The target is a eukaryotic glycine cleavage system H protein, the lipoyl-bearing carrier that shuttles intermediates during glycine breakdown.

Target sequence: MLSRVFRSAVRSPALARRSFATKFTPEHEYLIINGNEATVGITDFAQTALGDIVYVDLPSVGQKFAKGESFGSVESVKAASDVYAPASGEVIEVNEVLAASPELVNESPLENGWFMKIKLTNPAETSELLDEAAYQKHCDEADH

The binder is a 63-residue minibinder with the starting sequence: MSRRERVNKILVAIMRLIRREMVEEMKKVPPGSEEAKRQKREIRRIIRALRKIIQAVLELVDQ

Folding the sequences together gives this model.
Amino acid sequence: MLSRVFRSAVRSPALARRSFATKFTPEHEYLIINGNEATVGITDFAQTALGDIVYVDLPSVGQKFAKGESFGSVESVKAASDVYAPASGEVIEVNEVLAASPELVNESPLENGWFMKIKLTNPAETSELLDEAAYQKHCDEADH
Amino acid sequence: MSRRERVNKILVAIMRLIRREMVEEMKKVPPGSEEAKRQKREIRRIIRALRKIIQAVLELVDQ
Repeated sequence: MLSRVFRSAVRSPALARRSFATKFTPEHEYLIINGNEATVGITDFAQTALGDIVYVDLPSVGQKFAKGESFGSVESVKAASDVYAPASGEVIEVNEVLAASPELVNESPLENGWFMKIKLTNPAETSELLDEAAYQKHCDEADH
Repeated sequence: MSRRERVNKILVAIMRLIRREMVEEMKKVPPGSEEAKRQKREIRRIIRALRKIIQAVLELVDQ
């Protein structure tokens, strides 16, 4: 029953963080906003669809990206997928442990499997992103 | 477990070992250097080639 997978995603408290705003792209990247900084990664829906992740190609600290620009890629046992910046920003931190332990993206996509942290260069862009409810609806339509 | 599934698990395990070795070699190079960038591209090329080989082997198993 498809609702069991859906209910698992809905039960995640990390998707409903009260101290931080979480925004999403239709391509299943997330943006956890804390002031003028944000954490970027891929959602539980995305890591499930990709399967076992074997390599994550991430940018370097100091690189700048416009909203919607590809910042890296994810390689799984069955597919490759580009990942896109949810908002314009400058990379201030990269999750270096993913080089040796890319499976963290599968095991802990919202906590230990984050990709990068950025300083937002145009915070108004975040209002264009999907909130949790809109993202969940997007996932429901894709999971049919 | 089917023969196909058993073969697939072995091939994926081999892919993971090869990736692990390539990442260990990459750690010997400064992050962000031109050599590190070349190695990242090479890792991706090798992973993609291995995925194609895995698919080809699984097709033979399916015959």

The target site combines strand residues, including nonpolar V54 and Y55 and acidic D57 and E75, with a loop carrying V77 and K78 and a helical stretch around A100. All structures and effects on binding described here come from computational prediction, not from laboratory measurement.

In the starting design, binder helix 1 places V12 against target V77, M15 and R16 against target V54, and V23 against target A99, while its R19 hydrogen bonds to the target backbone. Binder helix 2 rests I43 and I47 on target Y55, and its K40, R44, R48 and R51 form salt bridges with target D57 or E75. Each variant is made from and compared with the working design, the best sequence up to that point.

The R16N and R48N mutations together are predicted to hurt binding severely. Binder R16 lies against target V54, and binder R48 forms a salt bridge with target E75. Asparagine is much shorter and uncharged, so it probably fills neither role. The variant cannot be placed reliably on the target, and the share of each mutation is unknown.

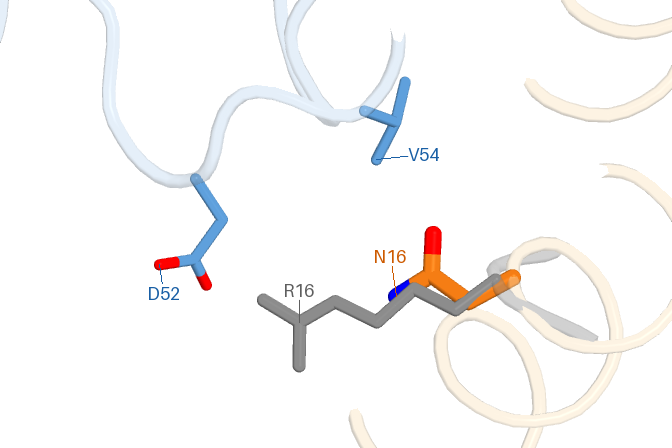
R16N near target D52 and V54, overlaid on the earlier design's pose, with the old side chain in gray, the new one in orange and target residues in blue. Dashes in these pictures mark polar contacts in a single prediction; only those that persist from model to model count as bonds in the text.

Carrying I47H and R51L, the binder is expected to bind worse than the working design. In helix 2, I47 covers target Y55, while R51 pairs with target E75 and hydrogen bonds to the backbone of target S76 and A79. Histidine makes the first contact more polar, and a leucine side chain can form neither salt bridges nor hydrogen bonds. Either could contribute, but no dependable bound structure emerges.

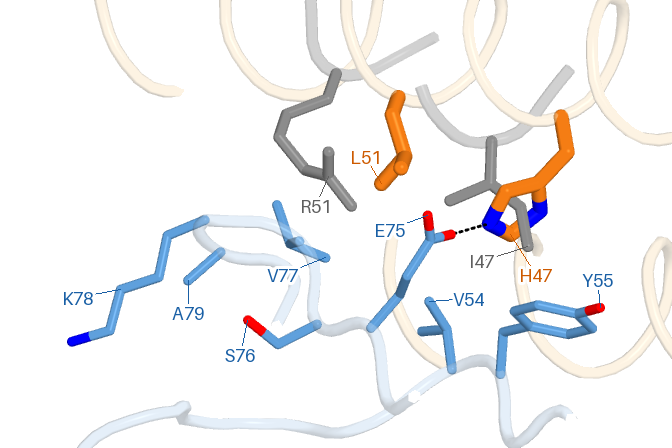
I47H and R51L with target Y55, E75, S76, V77 and A79.

The R44L and R48Y variant is predicted to bind far less tightly than the working design. Binder R44 bridges target D57 and E75, and binder R48 also pairs with that glutamate. The new contacts are uncertain, but removing both positive charges plausibly leaves this acidic surface poorly matched.

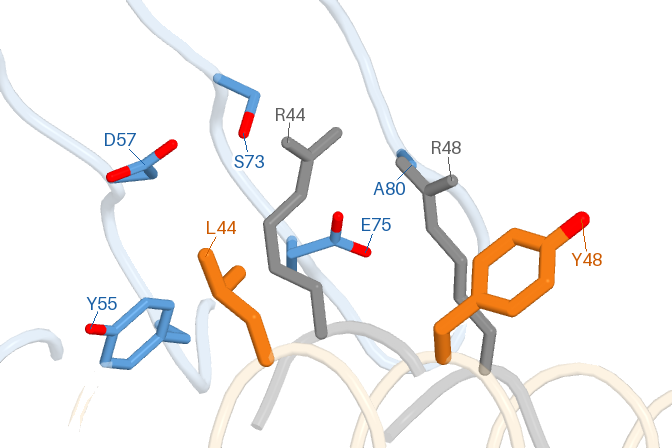
R44L and R48Y with target Y55, D57 and E75.

Modelled binding after V12M and R16Y deteriorates sharply. These helix 1 positions originally touch target V77 and V54, respectively. A longer methionine and a rigid aromatic ring may fit poorly against the two valines, although the complex is too uncertain to show a clash or to separate the mutations.

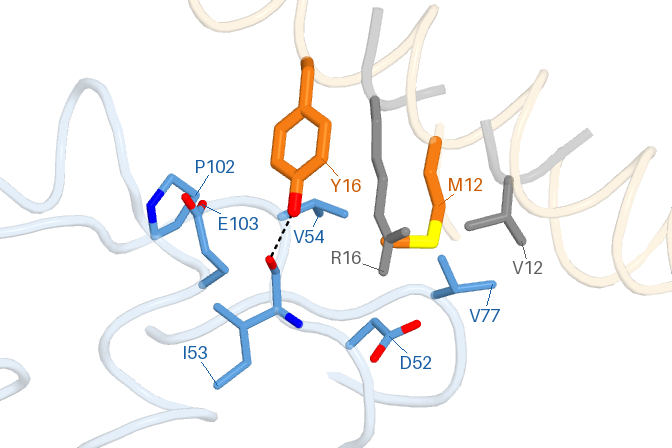
V12M and R16Y with target D52, V54, V77 and E103.

The V12Q and I47H pair seems to hurt considerably in the prediction. Binder V12 and I47 make nonpolar contacts with target V77 and Y55, and both replacements are polar groups that are costlier to remove from water. That may explain the loss, though the variant has no well-defined placement. The starting sequence remains the working design.

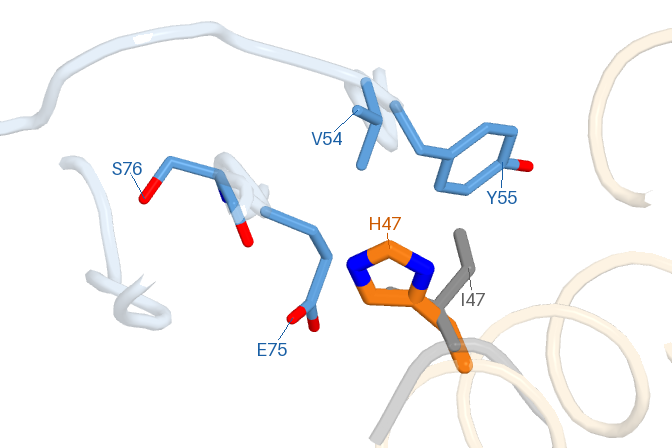
I47H, overlaid on the earlier design's pose, with target V54, Y55, E75 and S76.

Carrying R44K, the binder is predicted to bind far better than the working design. Binder K44 keeps the arginine's contact with target Y55 and its salt bridge with target D57, and it touches target E75 without the former salt bridge. Binder V23 also gains a contact with target Y55. The smaller charged group may let the helices settle more favorably, but the contacts do not fully explain so large a gain. R44K is carried forward.

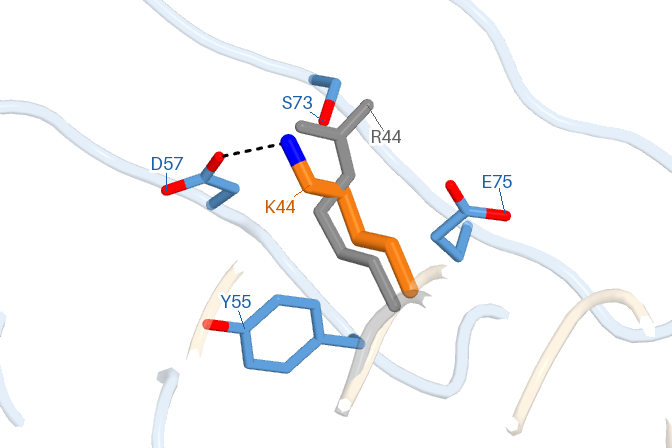
R44K with target Y55, D57, S73 and E75.

The R19L and R51Q variant is expected to bind more tightly than the working design. Binder L19 gives up hydrogen bonds to the backbone of target V54, A99 and A100, keeping only a nonpolar contact with that valine. Binder Q51 still hydrogen bonds to target S76 and touches V77, but loses the salt bridge with target E75 and the bond to A79. Elsewhere, binder R16 gains contact with target V54 and a hydrogen bond to the backbone of target I53, while helix 2 sheds some packing. Leucine may suit the valine surface and make room for binder R16, though neither mutation is tested alone. Both are carried forward.

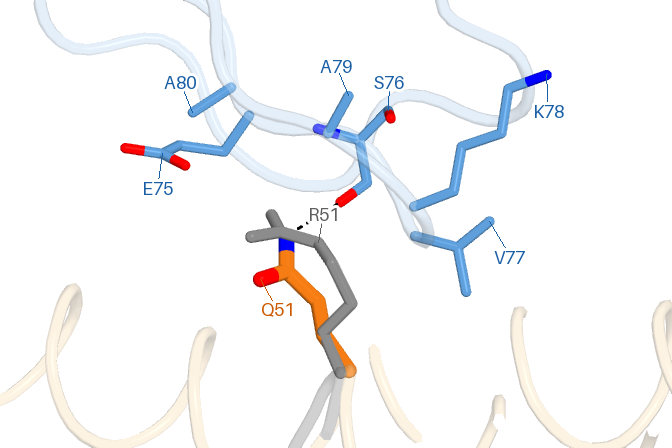
R51Q with the target segment from E75 to A80.

Computed binding after Q51F deteriorates. The binder's new ring lies against target V77 and K78 but cannot reproduce the glutamine's hydrogen bond to the backbone of target S76, and binder R48 loses its salt bridge with target E75. Extra nonpolar contact apparently does not make up for polar bonds at this loop.

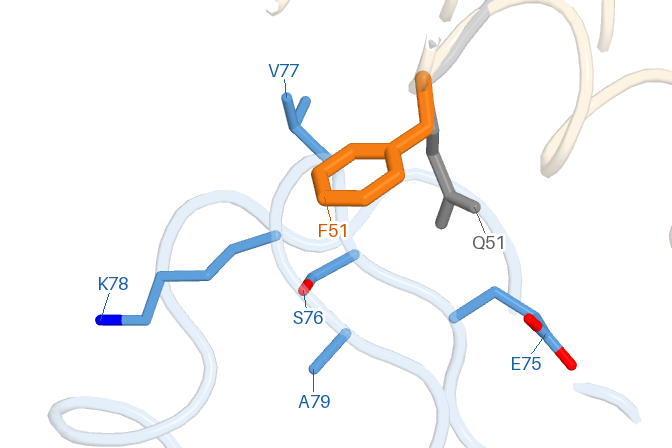
Q51F with target E75, S76, V77, K78 and A79.

The Q51R and I54R mutations together are predicted to help. Restored binder R51 again pairs with target E75, hydrogen bonds to the backbone of target S76 and A79, and lies along the intervening loop. Binder R54 reaches target V77, whereas the isoleucine had no persistent contact. These gains appear to outweigh a lost salt bridge between binder R48 and target E75. The working design now carries R19L, R44K and I54R, with arginine back at position 51.

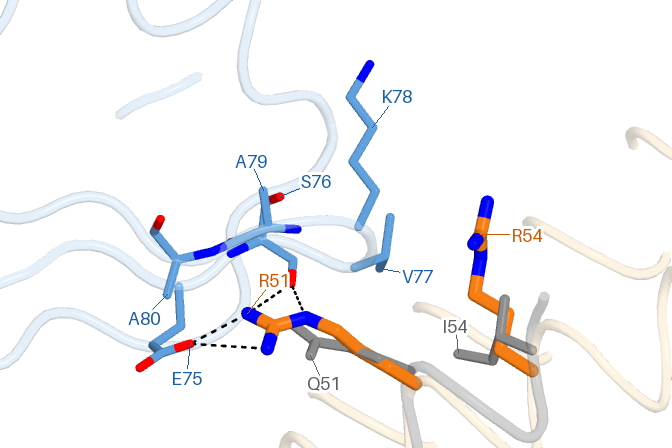
Q51R and I54R with target E75, S76, V77, K78 and A79.

Carrying N8L and R51H, the binder is modelled as binding far worse than the working design. Binder N8 only grazes target D52, so the more obvious loss is the network that binder R51 forms from target E75 to A79. No reliable complex is obtained, and this pair says little about leucine at binder position 8 by itself.

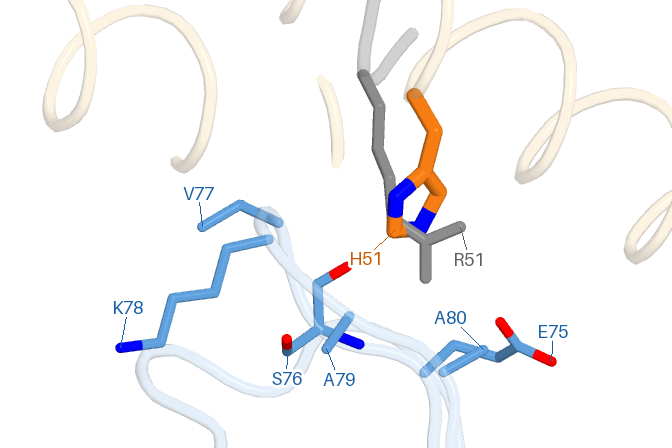
R51H, from the variant also carrying N8L, with target E75 through A80.

The R51Y variant should, by prediction, bind far less tightly than the working design. Binder Y51 still touches target V77 and K78, but the salt bridge with target E75 and the backbone bonds to S76 and A79 disappear. As with phenylalanine, the ring seems able to cover the loop without satisfying its polar groups.

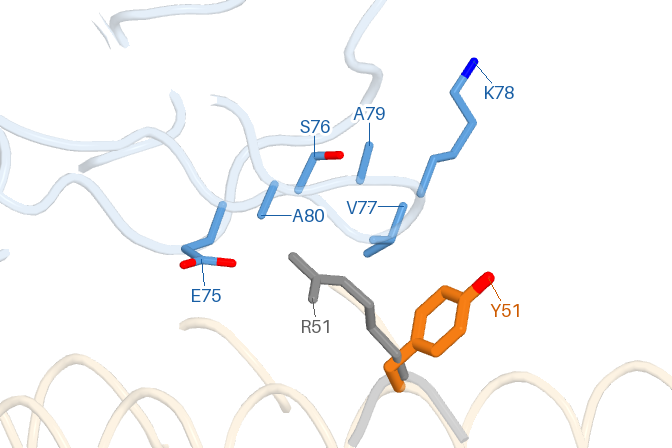
R51Y with target E75, S76, V77, K78 and A79.

Predicted binding after R51H alone deteriorates greatly. Binder H51 hydrogen bonds to the backbone of target V77 in place of the arginine's whole network, and binder V12 loses contact with that valine. Histidine is probably too short, and too seldom charged, to pair with target E75. A large loss therefore occurs even without N8L.

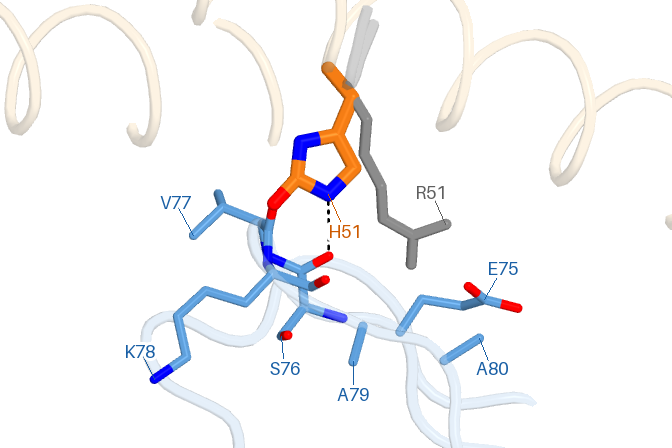
R51H with the target segment from E75 to A80.

The R16E mutation is predicted to hurt badly. In the working design, binder R16 hydrogen bonds to target N106 and the backbone of I53 while lying against target V54 and E103. Glutamate barely reaches that valine, and binder V12, M15 and R20 lose contacts with target D52, V54 and A100, respectively. An acidic side chain cannot donate those hydrogen bonds and may be repelled by target D52 and E103, loosening helix 1.

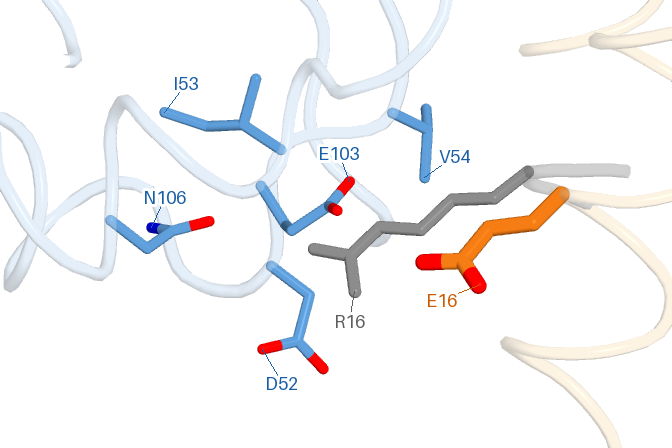
R16E with target D52, I53, V54, E103 and N106.

Carrying R54Y, the binder is expected to bind much like the working design. Tyrosine rests on target V77 as the arginine does, although binder V12 loses its contact there. This suggests that binder position 54 contributes surface against the valine and does not require a positive charge. The working design keeps its arginine.

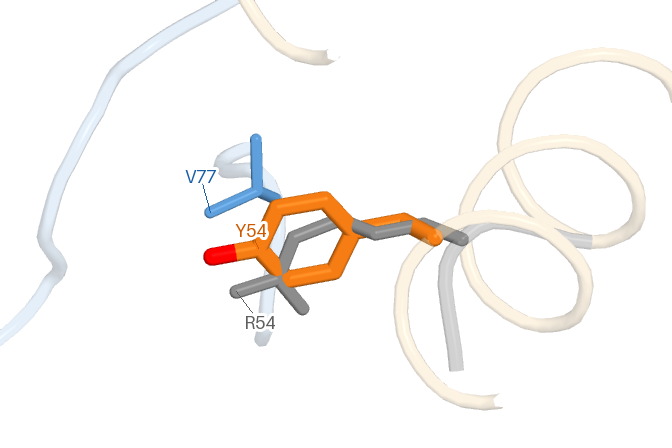
R54Y with target V77.

The K40F and R54E variant is computed to bind far less tightly than the working design. Binder K40 forms a salt bridge with target D57 and a hydrogen bond to the backbone of target L58, neither of which phenylalanine can supply. Glutamate at binder position 54 also brings negative charge toward an already acidic site. Both are plausible causes, but the variant's position on the target is unresolved.

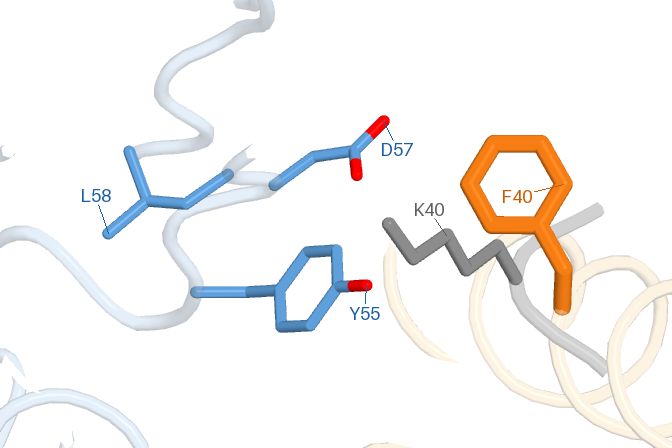
K40F, overlaid on the earlier design's pose, with target Y55, D57 and L58.

Modelled binding after R16H and L19W deteriorates steeply. Binder R16 and L19 both lie against target V54. Histidine probably lacks the reach for the arginine's hydrogen bonds, and tryptophan may be too bulky for the leucine's space. Without a trustworthy bound structure, neither explanation can be singled out.

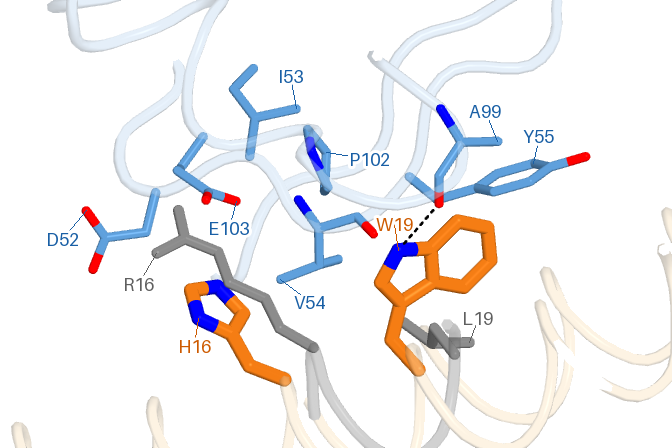
R16H and L19W with target I53, V54, Y55, A99 and E103.

The I43V mutation seems to do almost nothing to predicted binding. Binder V43 keeps the contact with target Y55, suggesting that a branched nonpolar side chain one carbon smaller is sufficient beside this ring. The working design retains isoleucine.

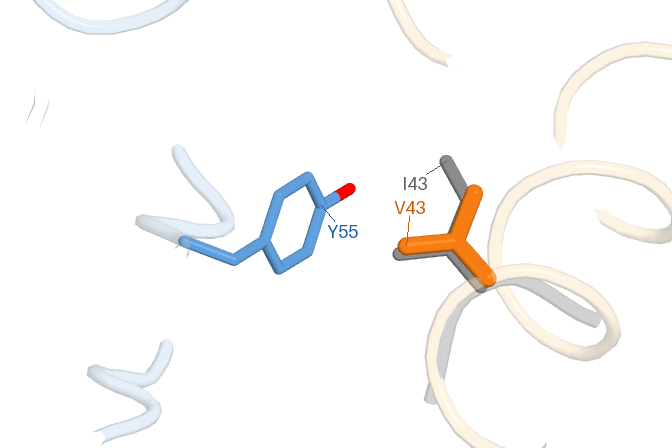
I43V with target Y55.

Carrying R51K and R54Q, the binder is predicted to bind far worse than the working design. Binder K51 preserves the salt bridge with target E75 and the bond to S76, but no longer engages target K78 or A79. Binder Q54 only brushes target V77, and binder V12 loses that contact. Lysine probably cannot span the loop as arginine's broad guanidinium group does, although thinner coverage of the valine may also contribute.

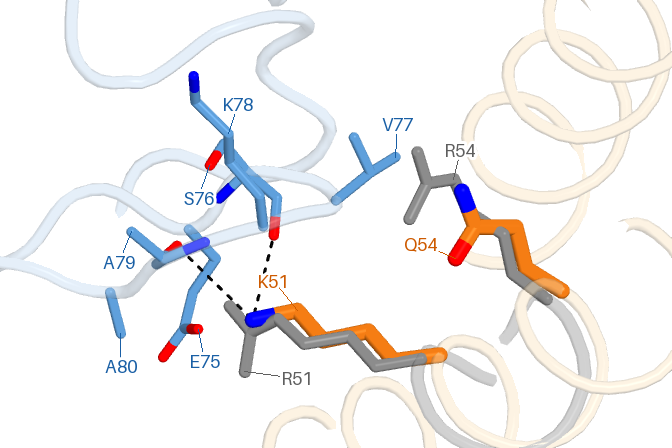
R51K and R54Q with target E75, S76, V77, K78 and A79.

The best design overall differs from the start by R19L, R44K and I54R. It is predicted to bind far better than the starting design, and its interface is modelled with confidence.

Final sequence: MSRRERVNKILVAIMRLILREMVEEMKKVPPGSEEAKRQKREIKRIIRALRKIRQAVLELVDQ

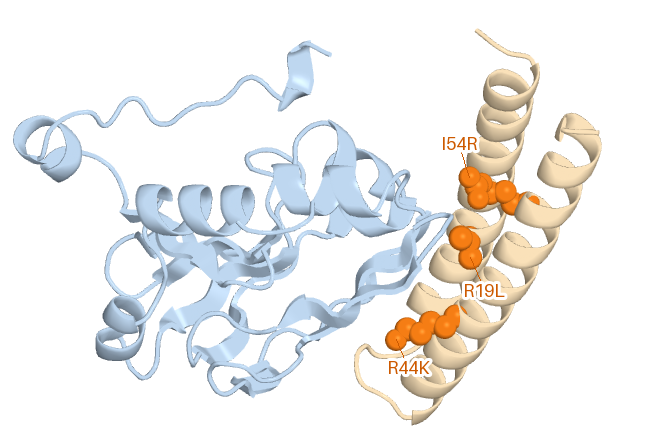
The final complex, with the target in pale blue, the binder in pale orange and the R19L, R44K and I54R side chains as orange spheres.

For this target, the predictions favor a binder that covers target V54, Y55 and V77 with nonpolar surface and meets the surrounding acidic groups and exposed backbone with basic side chains. Single mutations give the clearest support for arginine at binder position 51, joining target E75 to the neighboring backbone, and for lysine over arginine at binder position 44, beside target D57. Arginine is also favored at binder position 16, where it reaches target I53 and N106. Lysine at binder position 40 and leucine at 19 appear suitable, although that evidence comes from paired mutations.

There is some latitude at binder position 43, where isoleucine or valine serves against target Y55, and at binder position 54, where arginine or tyrosine serves against target V77. The predictions disfavor aromatic rings at binder position 51 and a negative charge at 16. Less directly, the paired mutations argue against making binder V12 and I47 polar together, placing bulky rings on helix 1 beside target V54, or stripping the positive charges that face target D57 and E75.